The binder covers a patch of the gammaproteobacterial DNA repair protein RadC made mostly of loops and helices, where hydrophobic side chains lie among charged ones and the end of the chain is exposed. It is a nanobody, numbered sequentially rather than by an antibody scheme. All structures here are predicted, and every binding outcome is computed from them rather than measured.

Target sequence: MKLLSELSEQELIEEAKNILYKRMLNEGKELDSPKAVRDYLHLALGEEEREVFAVIFLNNRHQVIEFEKMFFGTIDSSAVYPREIAKAALKHNSAALIIAHNHPSGDMTPSNADKQITTRIVDAMGLLDIRVLDHFIVGNDSPYSFAEHGLL

Starting nanobody: QVQLVESGGGLVQAGASLRLSCAASGSFDDNYIQSMGWYRQAPGKQRELVAAIYAFTGGTNYADSVKGRFTISRDRAKNMVYLQMNSLKPEDTAVYYCNFKLQGRGGLYDSWGQGTQVTVSS

The first mutant combines Y32→L, F56→S and G104→A. In CDR1, Y32 hydrogen-bonds to the backbone of target D129 and rests against R131; in CDR2, F56 nestles among target L31, I98, L133 and F136; in CDR3, G104 grazes target G126. Versus the starting design, this mutant is probably much the weaker binder. It finds no reliable placement. Losing the hydrophobic ring of F56 is a plausible cause, although the edits cannot be separated.

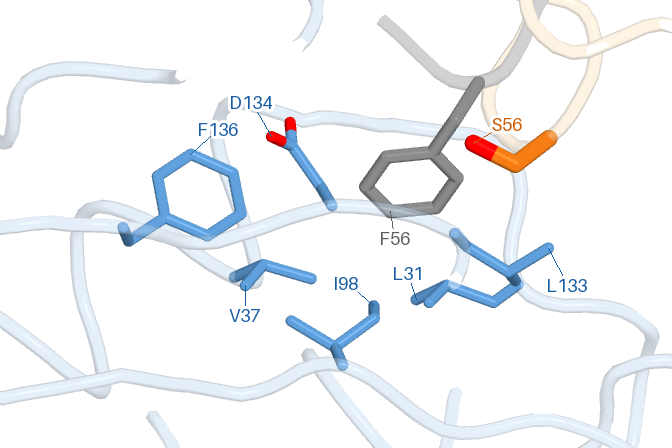
F56→S beside target L31, I98, L133 and F136, with the old side chain gray, the new one orange and target residues blue. Dashes in these pictures mark polar contacts in a single prediction; the text counts only contacts that most of the models share.

Next come Y54→K, G104→R and R105→K. Y54 in CDR2 lies against target A147 and E148, while R105, following the glycine, forms a salt bridge with target D129. Predicted target engagement is greatly reduced. No dependable complex emerges, so nearby acidic residues are apparently not enough to make these basic side chains fit.

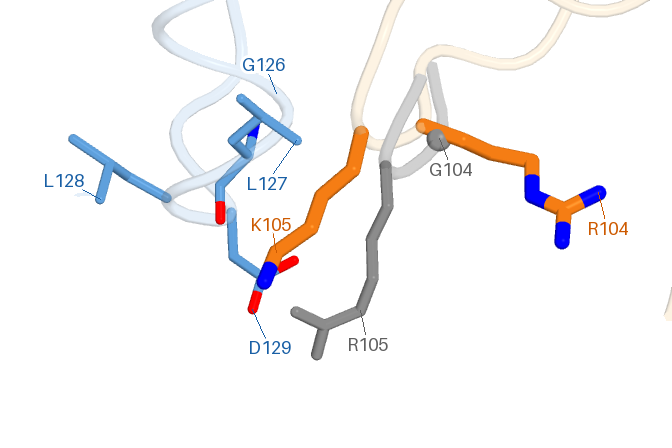
R105→K and G104→R near target G126 and D129, with the mutant laid onto the earlier pose.

N31→Q and K101→L alter an asparagine that hydrogen-bonds to the backbone of target N60 and touches H62 and R131, and a CDR3 lysine that brushes target G150. This mutant shows a large loss in computed affinity. Its position is uncertain, leaving no contacts to show which edit matters.

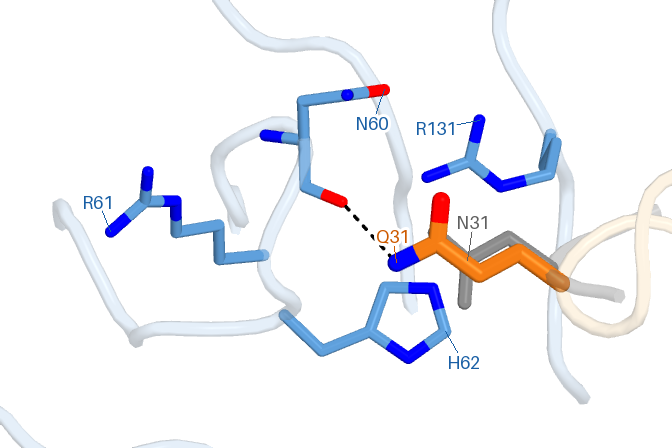
N31→Q beside target N60, H62 and R131.

Y32→F and Y54→F remove the hydroxyls from the tyrosines facing target D129 and E148, while G107→L enlarges a CDR3 residue skimming target V122 and D123. The mutant should bind far less avidly than the starting design. It has no convincing pose; the missing hydroxyls or crowding by the leucine could be responsible.

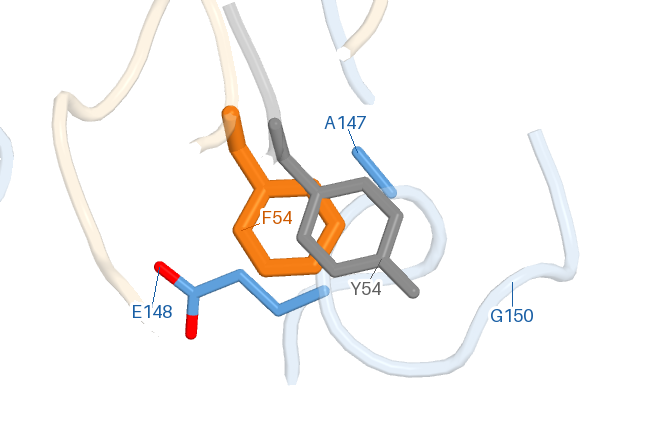
Y54→F beside target A147 and E148.

Y32→W, F56→H and G104→A revisit the positions facing target R131, the hydrophobic cluster around L133, and G126. Of the two, the starting design and this mutant, the better predicted binder is by far the starting design. Again no placement is trustworthy. Histidine may be too polar for the cluster, though G104→A, shared with the first mutant, is also suspect.

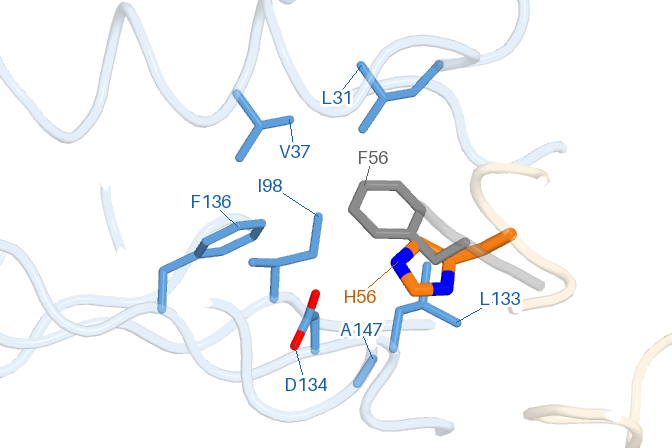
F56→H among target L31, I98, L133 and F136.

Within CDR3, K101→D, Q103→S and G106→S come together. Q103 lies against target R131 and V132 and hydrogen-bonds to the V132 backbone, whereas the others only graze target G150 and D123. Versus the starting design, this is probably a much weaker binder. The pose is unresolved, but serine may be too short to reach the backbone that glutamine holds.

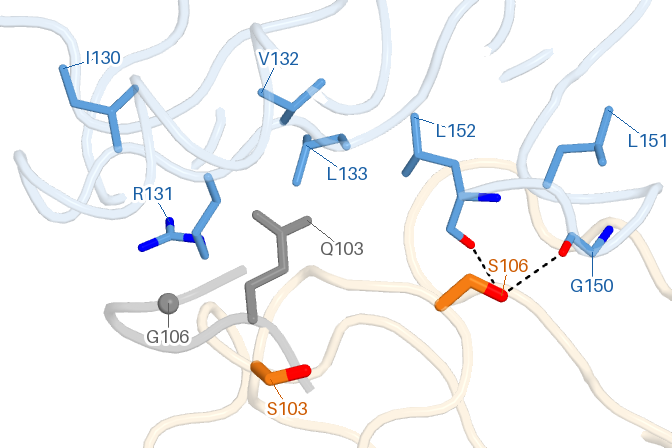
Q103→S and G106→S, with target R131, V132 and L133.

Y32→D and G104→D place acids where the tyrosine meets target D129 and R131 and the glycine skims G126. Modelled engagement is reduced. Binder D32 only brushes target R131, and D104 finds no steady partner. Binder Q103 trades target R131 for V122, and Q34 loses its hydrogen bond to target L152. The lost tyrosine contacts probably contribute, and the starting design remains the best design so far.

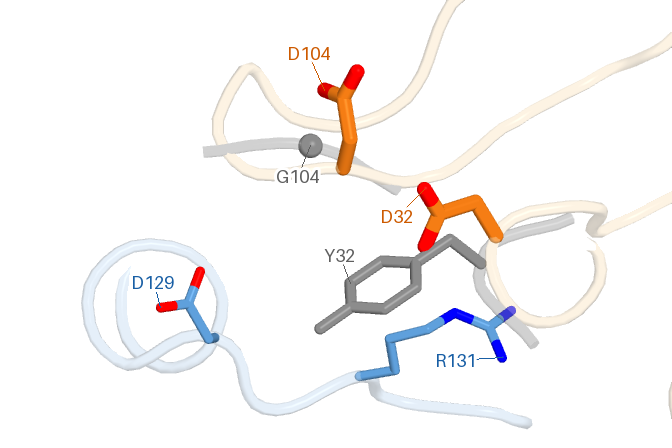
Y32→D and G104→D, with target D129 and R131.

N31→D, Y54→V and G104→N change the residues that meet, respectively, target N60, H62 and R131; A147 and E148; and G126. The result is a large gain in predicted affinity, and all three edits are carried forward. Binder D31 keeps only its backbone hydrogen bond to target R131, while V54 and N104 retain their predecessors' partners. The pose shifts, however: binder Q34 settles against target L133, S35 hydrogen-bonds to the backbone of target L152, and framework L49 meets target H149. Some contacts go, including binder F56 with target I98. The smaller valine may permit this new seating.

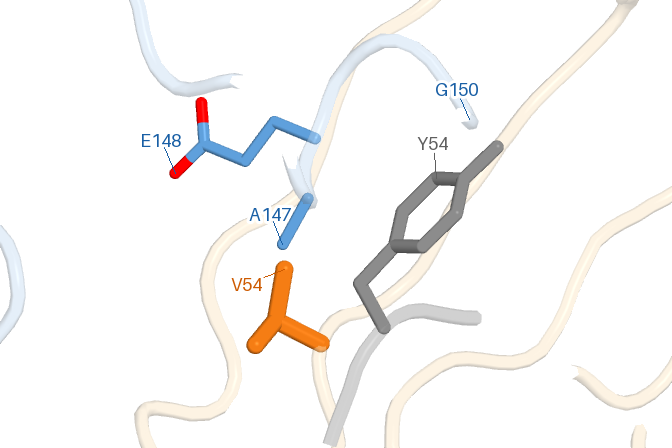
Y54→V beside target A147, E148 and G150.

D31→N and V54→Y restore the original residues beside target R131 and beside A147 and E148, leaving N104 in place. This mutant should bind far less avidly than the best design so far. Binder N31 regains target N60 and Y54 hydrogen-bonds to the backbone of target E148, yet the recently acquired contacts of binder Q34, S35 and L49 disappear. N104 alone therefore seems insufficient for the earlier gain, which points to D31, V54 or both.

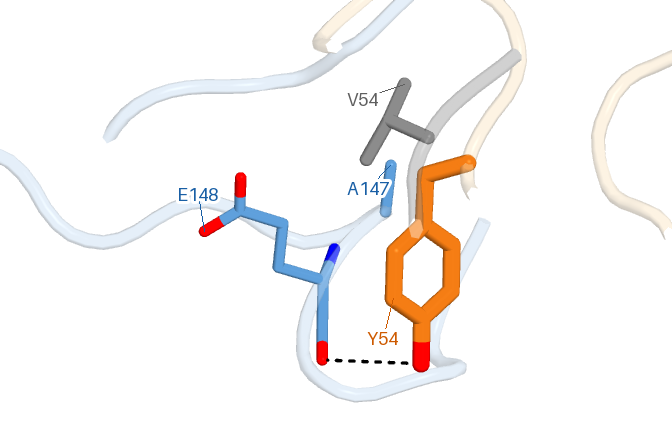
V54→Y beside target A147 and E148.

Q34→N, V54→Y and Q103→W follow. Q34 in CDR1 hydrogen-bonds to target R131 and the L133 backbone, V54 touches target A147 and E148, and Q103 holds target V122 and V132. Of the two designs, the best so far is predicted to bind much better. In a shifted pose, N34 scarcely reaches target L152, and W103 lies on target R131 and L133 without the bond to V132. Binder S35 and L49 again lose their contacts, suggesting that tyrosine at 54 opposes that seating.

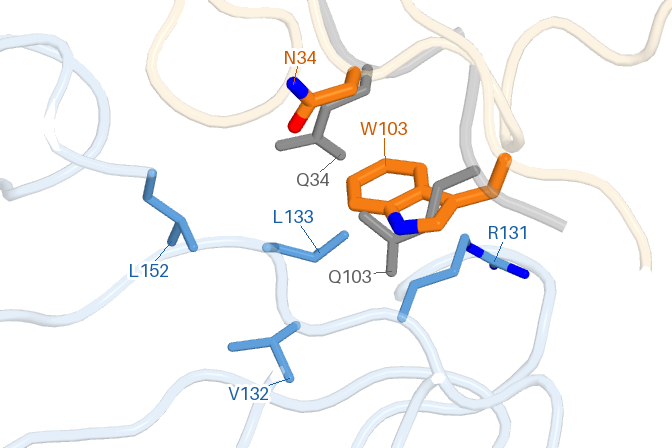
Q103→W and Q34→N near target R131, V132, L133 and L152, with the old binder laid onto the new pose.

G59→S and K101→T replace a CDR2 glycine that skims target P34 and E148 and a lysine that now hydrogen-bonds to the backbone of target G150 and touches L152. Versus the best design so far, the mutant is probably the weaker binder. S59 gains a hydrogen bond to target E148, but T101 keeps only target L152. The lysine's reach may be worth more than the added bond.

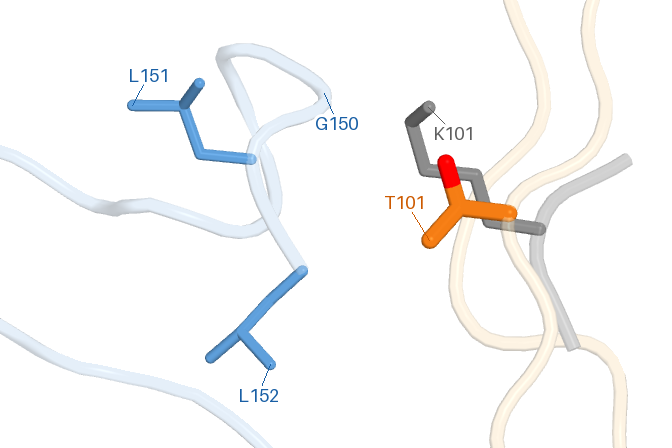
K101→T beside target G150 and L152.

Y32→D is next paired with N61→K. The tyrosine now only grazes target R131, whereas N61 in CDR2 hydrogen-bonds to target H149 and the E148 backbone. Predicted engagement is sharply reduced. Although D32 forms a salt bridge with target R131, K61 rests on target E148 and H149 without those hydrogen bonds, whose loss may outweigh the new charge pairing.

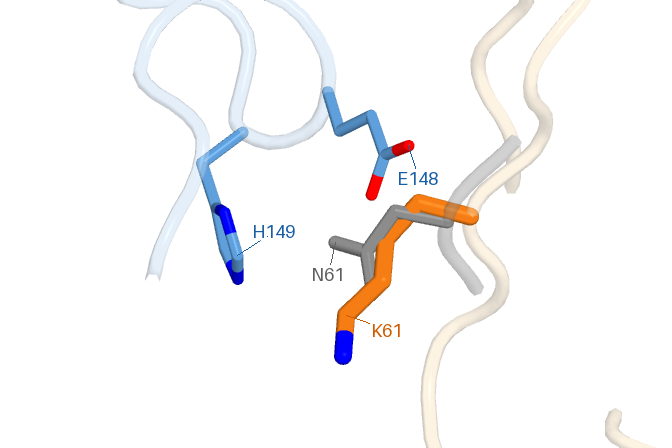
N61→K beside target E148 and H149.

D31→Q and Q34→V change the aspartate whose backbone bonds to target R131 and the glutamine that engages target R131, L133 and L152. This mutant shows a gain in computed affinity, and both edits are kept. Q31 retains the backbone bond and adds packing against target R131, while V34 touches only target L152. Binder Y32, A52 and F56 gain contacts with target R131, E148 and I98, respectively. Closer packing plausibly repays the lost hydrogen bonds. Glutamine at 31 also appeared in an earlier losing mutant, so its effect may depend on the accompanying residues.

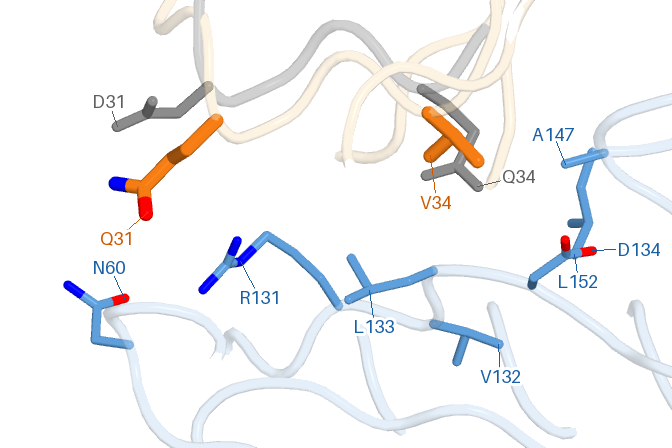
Q34→V and D31→Q near target N60, R131, L133 and L152.

V54→Y, K101→R and Q103→S alter the contact with target A147 and E148 and the hydrogen bonds to the backbones of target G150 and V132. The mutant should bind far less avidly than the best design so far. No reliable pose remains to explain this, although it agrees with earlier losses involving each position.

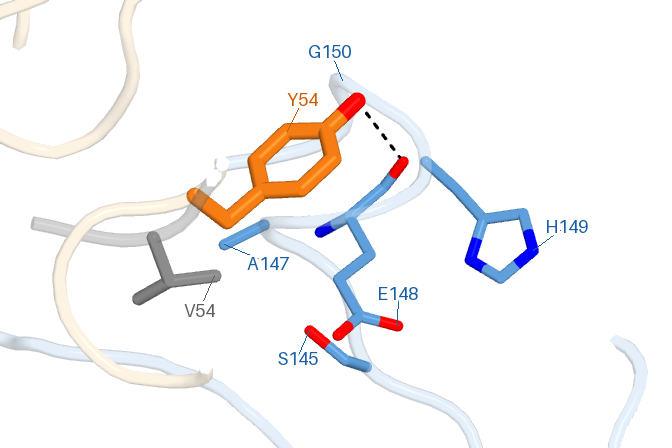
V54→Y beside target A147, E148 and H149.

G59→E, G107→R and L108→Y enlarge the glycines near target E148 and D123 and a CDR3 leucine resting on target L152. Of the two designs, the best so far is expected to be much the better binder. E59 pairs with target R38 but sits close to the like charge of E148; R107 has no steady partner, and Y108 spans target V122 and L152. Binder R105 loses its salt bridge to target D129. Repulsion and a disturbed CDR3 are both plausible causes.

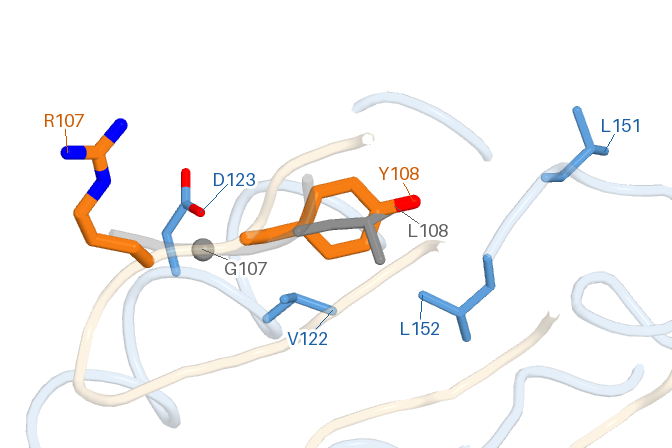
L108→Y and G107→R near target V122, D123 and L152.

The best design overall carries N31→Q, Q34→V, Y54→V and G104→N. Its interface is confidently modelled, and it is predicted to bind far better than the starting nanobody.

Final sequence: QVQLVESGGGLVQAGASLRLSCAASGSFDDQYIVSMGWYRQAPGKQRELVAAIVAFTGGTNYADSVKGRFTISRDRAKNMVYLQMNSLKPEDTAVYYCNFKLQNRGGLYDSWGQGTQVTVSS

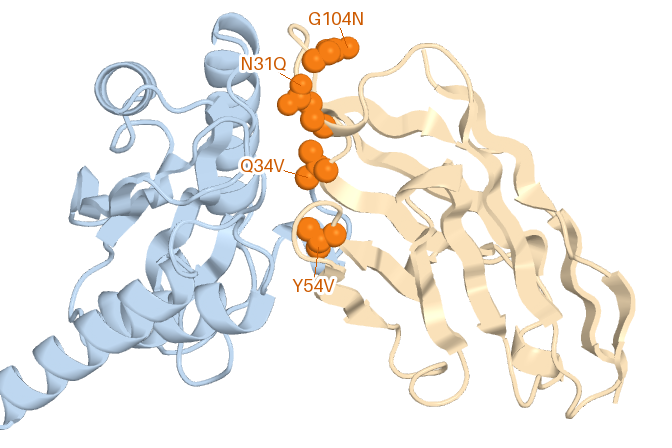
The whole final complex, with the target pale blue, the binder pale orange and side chains that differ from the start as orange spheres.

Against this target, the predictions favor a hydrophobic ring at binder position 56, facing target L31, I98 and L133, together with polar side chains that reach exposed backbone. Binder S35, N61, K101 and Q103 supply those hydrogen bonds, to target L152, E148, G150 and V132, respectively. Compact valines at 34 and 54 appear to suit close seating near the target's C-terminus, where binder L49 and L108 add packing. Binder Q31 and Y32 lie against target R131, and R105 pairs with target D129.

Because every mutant combines edits, these assignments remain inferences. The predictions disfavor returning tyrosine to 54, making 56 polar, placing an acid beside target E148, and replacing the backbone-binding side chains at 61, 101 and 103, even when the mutant gains a hydrogen bond or salt bridge elsewhere.